Designing a minibinder against the ParE toxin

The target was the ParE toxin of the parDE type II toxin-antitoxin system from Nitrosospira.

Target sequence: MEGRAASACALIVTLQAFNDVAQARDWYEKQRPGLGNDFISKVEEALEMIESNPLLYPALVKDARRANMKRFPYGIWFKVEEVPVVIACLHHRRNPTVIKGRTP

Starting binder sequence: MDDFFNKLSPKAQDKFKEMLKAMTEAMEEEAKKGGSSRERRELFRELMDERSAAYREIKEDEEEEKRQ

Predicted structure:
């Protein structure tokens, strides 16, 4: 009965979410050298929190949940499948209905 | 996809999609190996840099083709 080593706490980032993060990073780096790296550090912190405790975040738009980033006005949007699947990284001023068109 | 992606030629879109697919597969494989969170974050940063560089090269190539 000893199964394979658990691959617990895995997290997947969709193509669209990866692209969202990269575009925001590049935009912040244009504003000030090093700011894009600061942005990525906060993304990584949010991903760790999601990976550790995904069910602590309530579903806000259908089954999509959001973790707010520190320091930056962005939310990391995800759905819980077998593992958390990050589907978007959106500025808080964006209309969250954009999430409805995003699938894992 | 984003609007900027749809402005790329079909050939450029395919190149970009294949690159991004390989990057997301690499992240998924690393997660399955049970690597540390630190190792996954480092891979994520590296792939971000590769994505930005590849996107710039693809755009520059398309801009040159349009001019001559």
């Amino acid at each position: 009965m000893e199964g394979r080593a658990a691959s617990a706490c895995a997290l997947i980032v969709t193509l669209q979410a990866f692209n969202d993060v990269a575009q925001a990073r590049d935009w912040y780096e244009k504003q000030r050298p090093g700011l894009g790296n600061d942005f990525i550090s906060k993304v990584e912190e949010a991903l760790e929190m999601i990976e550790s405790n995904p069910l602590l975040y309530p579903a806000l738009v259908k089954d999509a949940r959001r973790a707010n980033m520190k320091r930056f006005p962005y939310g990391i949007w995800f759905k819980v499948e077998e593992v958390p699947v990050v589907i978007a990284c959106l500025h808080h001023r964006r209309n969250p209905t954009v999430i409805k068109g995003r699938t894992p | 996809m984003d609007d900027f992606f749809n402005k790329l030629s079909p050939k450029a879109q395919d190149k970009f999609k294949e690159m991004l697919k390989a990057m997301t597969e690499a992240m998924e494989e690393e997660a399955k190996k049970g690597g540390s969170s630190r190792e996954r974050r480092e891979l994520f940063r590296e792939l971000m840099d590769e994505r930005s560089a590849a996107y710039r090269e693809i755009k520059e190539d398309e801009e040159e083709e349009k001019r001559q």

Nothing was measured in a laboratory; all structures and effects on binding were predicted by a model.

Step 1 made the swap Phe4Ile in the binder's first helix, and predicted binding was essentially unchanged. Neither version could be placed reliably on the target, so there were no contacts to compare. The starting design remained the current lead, the one on which each new step was built.

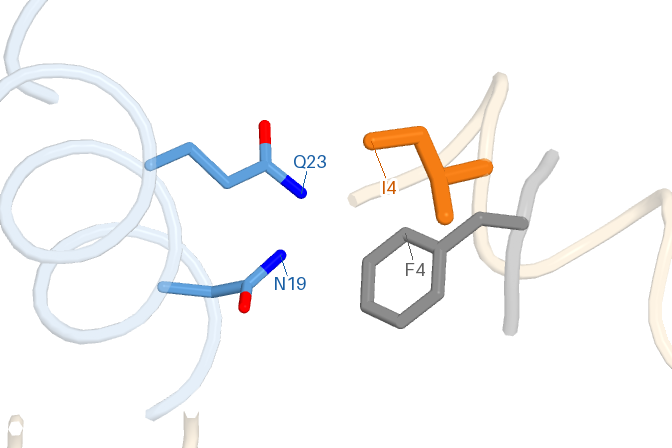
Phe4Ile is shown with the old side chain in gray, the new one in orange and target Asn19 and Gln23 in blue. These views use one predicted model apiece and draw its polar contacts as dashes; only those that persist from model to model count as bonds in the text.

Step 2 paired Asp2Leu, in the N-terminal loop, with Met48Val in helix 3, and was expected to neither help nor hurt. Val48 rested against target Phe18, Ala22 and Ile40, while Leu2 found no lasting partner. Reaching that hydrophobic patch brought no overall gain, and neither swap was kept.

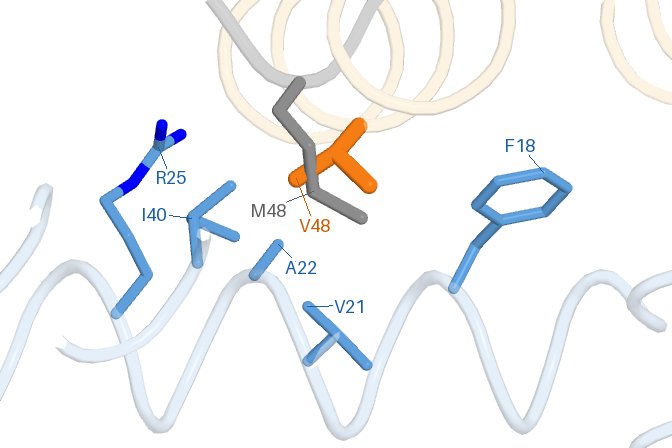
Met48Val is shown with target Phe18, Ala22 and Ile40.

Step 3 introduced Ala31Tyr in helix 2 and Arg51Tyr in helix 3, leaving predicted binding about level. Tyr31 touched target Ala10 and Leu11. Tyr51 lay against target Phe18, Asn19 and Ala22 and hydrogen-bonded to Asn19. These plausible contacts did not explain the lack of progress, and the current lead stood.

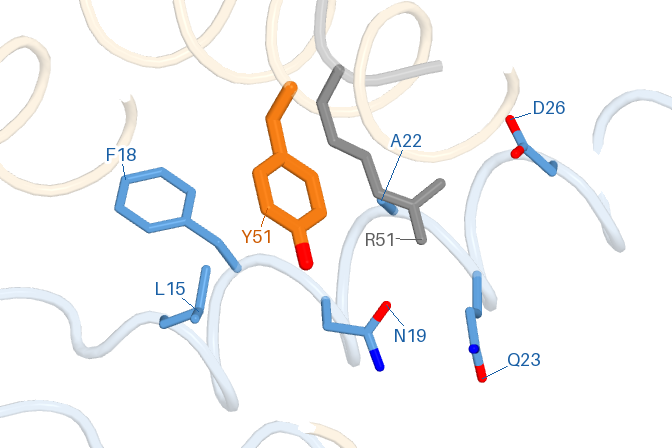
Arg51Tyr appears with target Phe18, Asn19 and Ala22.

Step 4 combined Asp2Asn with Leu20Arg in helix 2 and Asp49Glu in helix 3, and was predicted to impair binding. Replacing leucine with a charged residue was the most drastic chemical change, but with no dependable placement before or after, no single swap could be blamed. All were dropped.

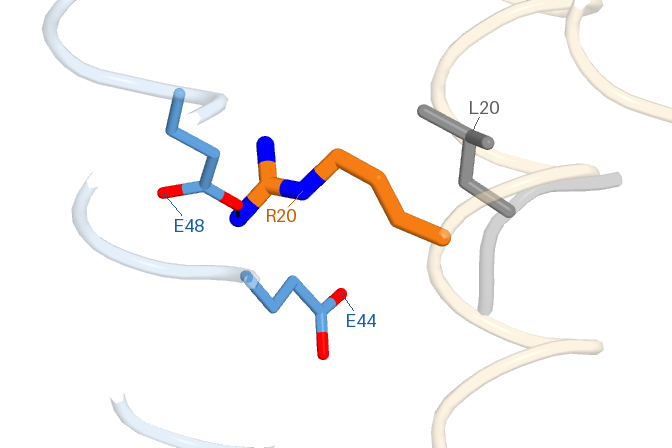
Leu20Arg is shown with target Glu44 and Glu48, the old binder superimposed on the new pose.

Step 5 tried Met48Phe alone, giving what was expected to be a weaker binder, and it was set aside. A rigid aromatic ring may have been harder to accommodate than methionine or the smaller valine, although no trustworthy contacts were available to support that inference.

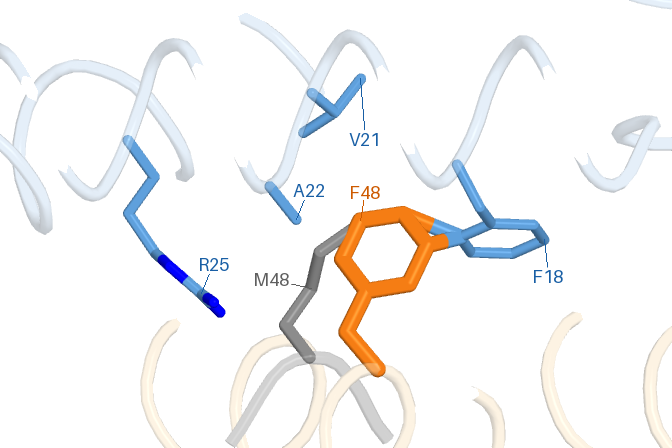
Met48Phe is drawn with target Phe18, Val21, Ala22 and Arg25.

Step 6 made Leu47Met and Ser52Thr in helix 3, with little effect on predicted binding. Both swaps largely preserved the character of the side chain, and the binder's position remained unresolved. The starting design was still the current lead.

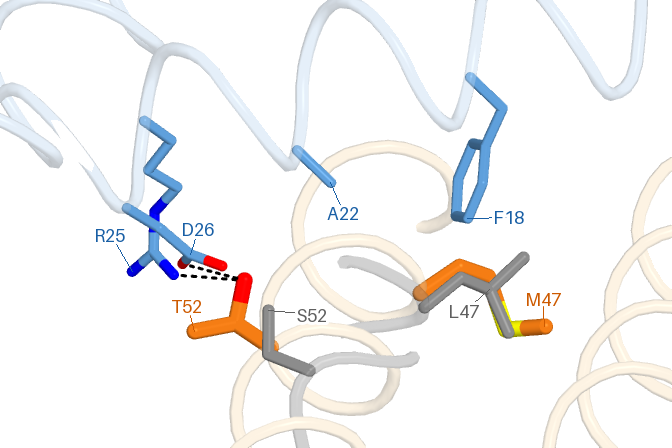
Leu47Met and Ser52Thr appear with target Phe18, Ala22, Arg25 and Asp26.

Step 7 brought together Met27Leu in helix 2 and Arg41Leu and Phe44Met in helix 3, and the modelled interface improved greatly. The binder now took up a well-defined position. Leu27 met target Phe18, Leu41 lay against target Ile40 and Glu44, and Met44 touched target Ile40, Glu44 and Leu47. Leucine probably suited the nonpolar surface of target Ile40 better than a charged arginine, while flexible methionine may have fitted where a ring could not. The swaps arrived together, so the gain belonged to the set, and all three passed into the new current lead.

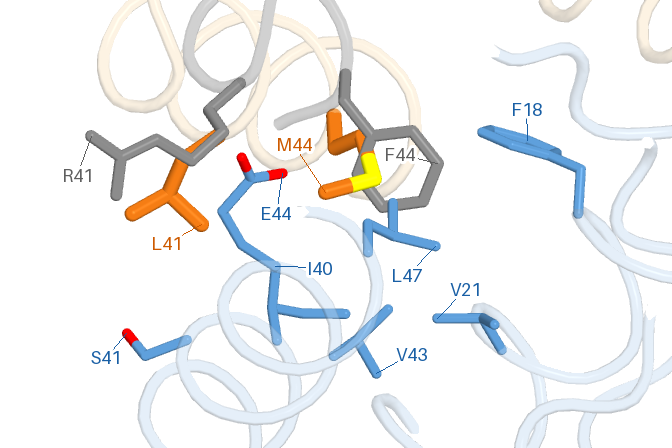
Arg41Leu and Phe44Met are shown with target Phe18, Ile40, Glu44 and Leu47.

Step 8, Thr24Val in helix 2, left the modelled interface about as good as before and was not adopted. Both side chains touched target Leu15 and Phe18. Threonine and valine have nearly the same branched shape, which suggested that the hydroxyl group mattered little here.

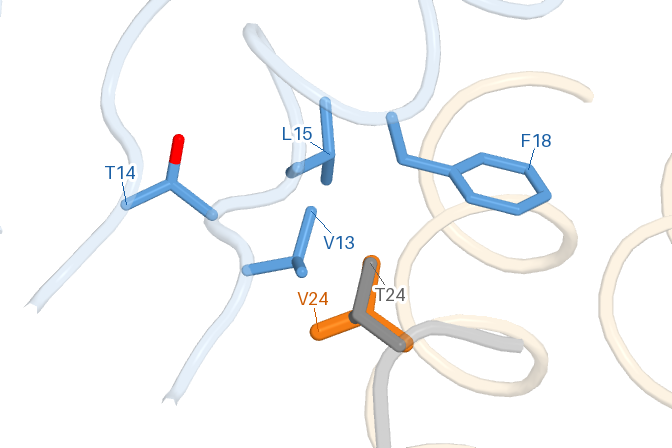
Thr24Val is drawn with target Leu15 and Phe18.

Step 9 combined Asp2Gly with Arg40Glu and Ser52Met in helix 3, and was predicted to diminish binding sharply. In the current lead, Arg40 formed salt bridges with target Glu44 and Glu51 and leaned on target Leu47. Ser52 hydrogen-bonded to target Asp26, and Asp2 only grazed target Gln23. The variant lost its defined position and was discarded. Repulsion between the binder's new glutamate and the acidic target surface was a likely contributor, though it was not tested separately.

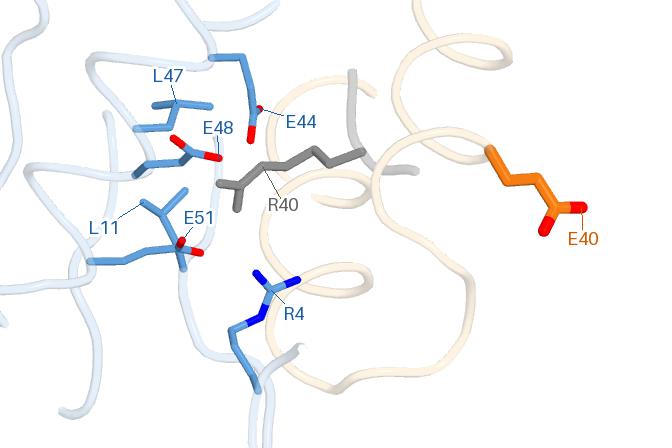
Arg40Glu is shown with target Glu44, Leu47 and Glu51, the variant superimposed on the earlier design's pose.

Step 10 made Arg51His and Ser52His in helix 3, a pair predicted to boost binding. His51 retained the arginine's hydrogen bond to target Asn19 and its contact with Ala22, but gave up a salt bridge to target Asp26. His52 hydrogen-bonded to that aspartate, as serine had, and also pressed against it. Histidine offers both polar atoms and a flat ring, so closer packing may have outweighed the lost charge pair. Both swaps joined the current lead, their separate contributions unknown.

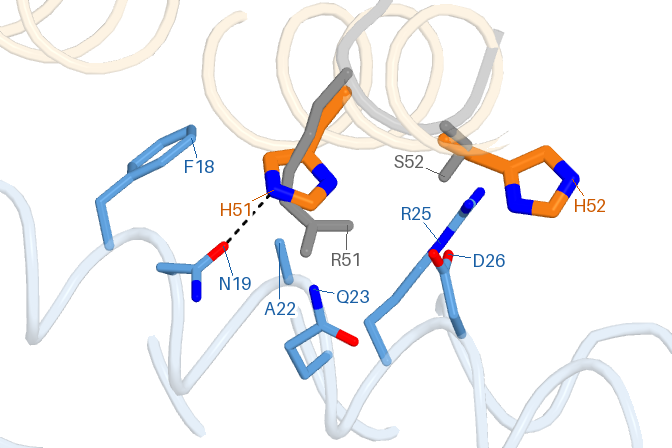
Arg51His and Ser52His appear with target Asn19, Ala22 and Asp26.

Step 11 joined Asp2Pro to Leu20Gln and Ala31Val in helix 2, and the modelled interface deteriorated severely. Beforehand, Asp2 had touched target Gln23, Ala31 had touched target Cys9, and Leu20 had nestled against target Leu15, Phe18 and Asn19. Afterwards the binder could not be placed with confidence. A polar amide in the leucine's largely hydrophobic site was one possible cause among the three swaps, none of which was kept.

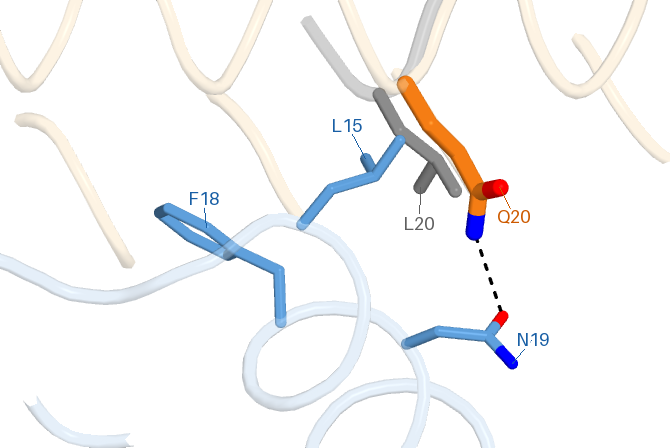
Leu20Gln is shown with target Leu15, Phe18 and Asn19.

Step 12, Met44Phe with Ala53Glu in helix 3, was expected to hurt considerably and was rejected. Binder position 53 had no stable contact in either form. Phe44 still touched target Leu47 but exchanged target Ile40 and Glu44 for Phe18, Val21 and Val43. Nearby, binder Ser37 lost its hydrogen bonds to target Glu44 and Glu48. Binder Arg40 newly reached target Ala10, and binder Leu41 reached target Leu47 and Glu48, but these additions apparently did not compensate.

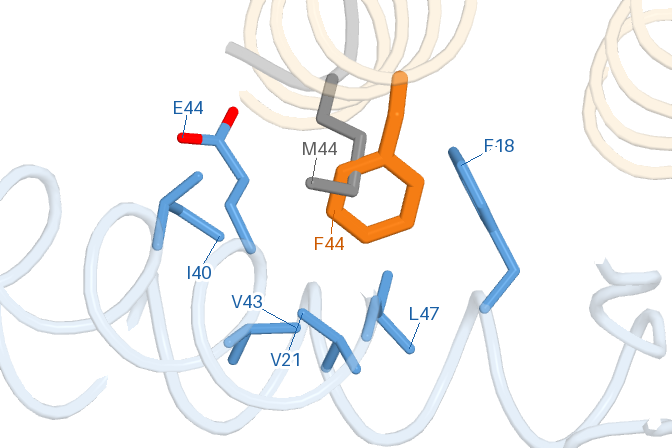
Met44Phe is drawn with target Phe18, Val21, Ile40, Val43, Glu44 and Leu47.

Step 13 made Leu20Gln on its own, and the variant was expected to be a much weaker binder. It had no settled position and was dropped. This swap was therefore enough to produce the kind of loss seen in step 11, probably because glutamine could not replace leucine's nonpolar surface against target Leu15 and Phe18.

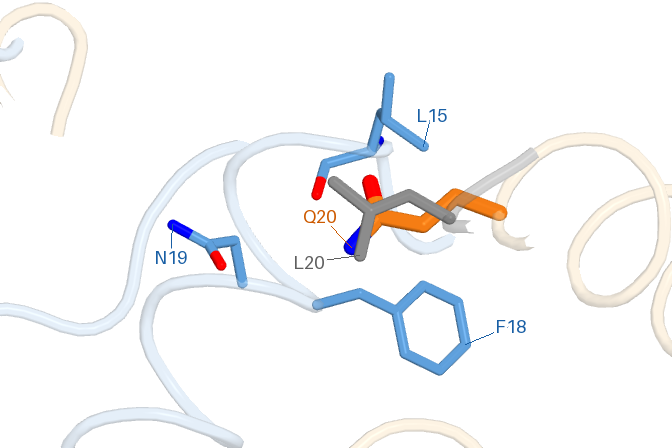
Leu20Gln appears with target Leu15, Phe18 and Asn19.

Step 14 tried Leu20Glu, which was predicted to impair binding severely. Again the binder's placement became uncertain, and the leucine stayed. Burying a carboxylate against target Leu15 and Phe18 would strip away its water without supplying an opposite charge, a cost consistent with the glutamine result.

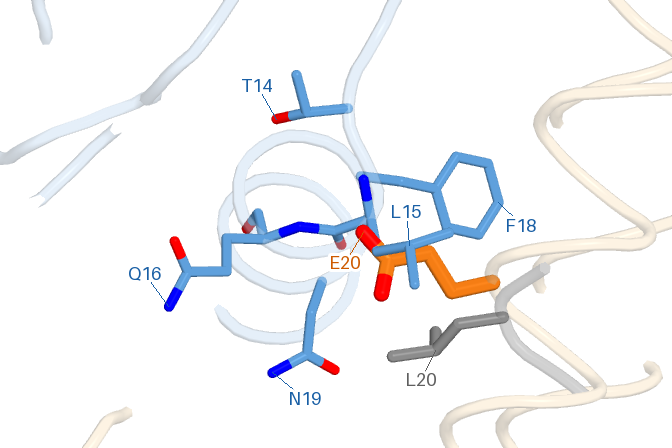
Leu20Glu is shown with target Leu15, Phe18 and Asn19, the variant overlaid on the earlier design's pose.

In step 15, Asp3Gly in helix 1 accompanied Met44Phe, and the modelled interface deteriorated greatly. Binder position 3 had no persistent partner before or after. The binder shifted, with Phe44 touching target Phe18, Val43 and Leu47. Binder Ser37 traded its hydrogen bonds to target Glu44 and Glu48 for one to Glu51, and binder Arg40 gained one to the backbone of target Cys9. The current lead was retained. Two similar losses with different companion swaps pointed to Met44Phe, whose ring seemed to disturb the seating of helix 3.

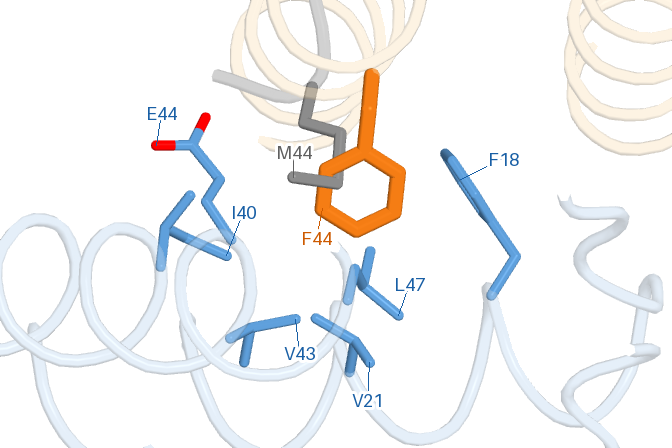
Met44Phe appears with target Phe18, Ile40, Val43, Glu44 and Leu47.

Step 16 combined Leu20Trp with Leu41Tyr and Tyr55Gly in helix 3, and was predicted to diminish binding heavily. Leu20 had contacted target Leu15, Phe18 and Asn19, and Leu41 target Ile40 and Glu44, whereas Tyr55 had merely brushed target Gln23. No reliable arrangement emerged, and the variant was abandoned. Large rings may have crowded the two leucine sites, and glycine can destabilize a helix, but these effects could not be separated.

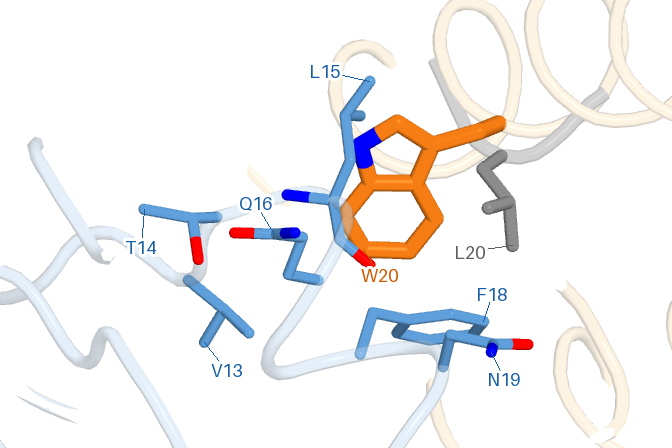
Leu20Trp is drawn with target Leu15, Phe18 and Asn19, the variant superimposed on the earlier design's pose.

Step 17 made Tyr55Gln alone, which was predicted to improve binding. Where tyrosine had hardly reached target Gln23, glutamine formed a hydrogen bond with it. An amide can both donate and accept such bonds, which likely suited this polar edge of the site. The swap was carried into the current lead.

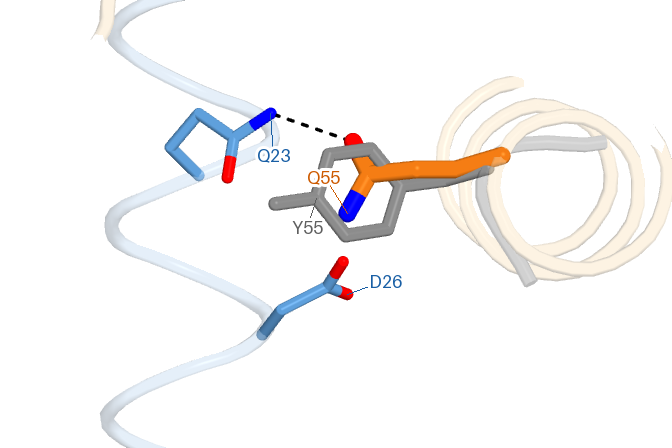
Tyr55Gln is shown with target Gln23 and Asp26.

Step 18 introduced Phe16Ile and Glu28Lys in helix 2 along with Met48Phe, and the result was expected to be a far weaker binder. Phe16 had touched target Asn19, Glu28 had touched target Cys9, and Met48 had sat among target Phe18, Val21, Ala22, Arg25 and Ile40. The variant lacked a convincing placement and was not kept. Crowding at binder position 48 would agree with step 5, although the other swaps may also have contributed.

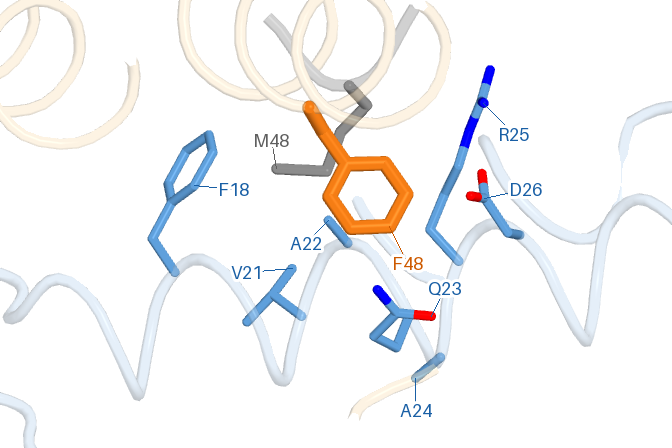
Met48Phe appears with target Phe18, Val21, Ala22 and Arg25, the variant overlaid on the earlier design's pose.

Step 19, Arg45Asn in helix 3, was expected to hurt badly. Arg45 had stretched along target Asn37 and Ile40, hydrogen-bonding to the backbone of Asn37 and to target Ser41. With asparagine, the binder's position was no longer clear. Although polar, asparagine was probably too short to make the same connections, and the arginine stayed.

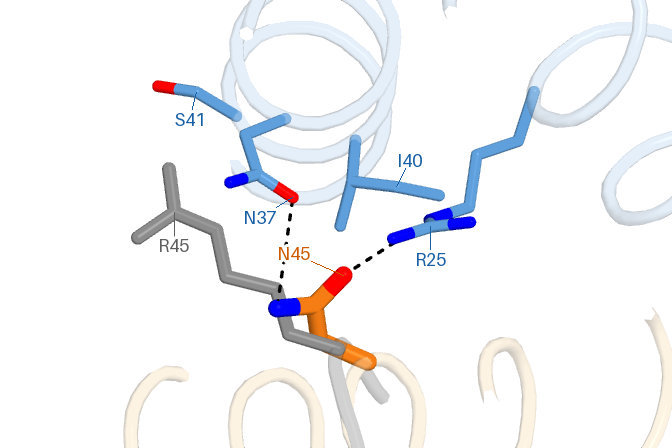
Arg45Asn is shown with target Asn37, Ile40 and Ser41.

The best design overall was the one from step 17, carrying Met27Leu, Arg41Leu, Phe44Met, Arg51His, Ser52His and Tyr55Gln. Its interface was modelled with confidence, and it was expected to be a far stronger binder than the starting design.

Final binder sequence: MDDFFNKLSPKAQDKFKEMLKAMTEALEEEAKKGGSSRERLELMRELMDEHHAAQREIKEDEEEEKRQ

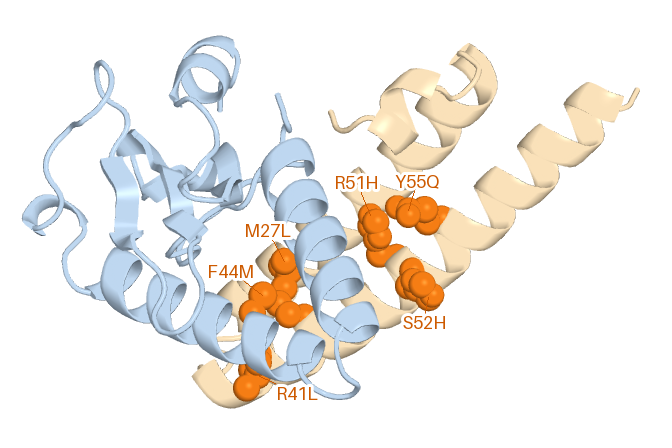
The whole final complex is shown with the target in pale blue, the binder in pale orange and the side chains that differ from the start as orange spheres.

The predictions favored a hydrophobic center built from leucine and methionine on binder helices 2 and 3. Binder Leu20, Met23, Leu27, Leu47 and Met48 gathered around target Phe18, while binder Leu41 and Met44 covered the region around target Ile40. Binder position 24 accepted either threonine or valine.

Around that center, the predictions favored polar side chains able to reach a partner. Binder Arg45 engaged target Asn37 and Ser41, while binder His51, His52 and Gln55 hydrogen-bonded to target Asn19, Asp26 and Gln23, respectively. Binder Ser37 and Arg40 complemented the acidic patch of target Glu44, Glu48 and Glu51, though neither was varied alone.

The clearest things to avoid in the binder, by these predictions, were a polar or charged residue at position 20, shortening Arg45 to asparagine, and phenylalanine at 44 or 48. Evidence from combined swaps also argued, less firmly, against a negative charge at 40 and bulky rings at 20 or 41.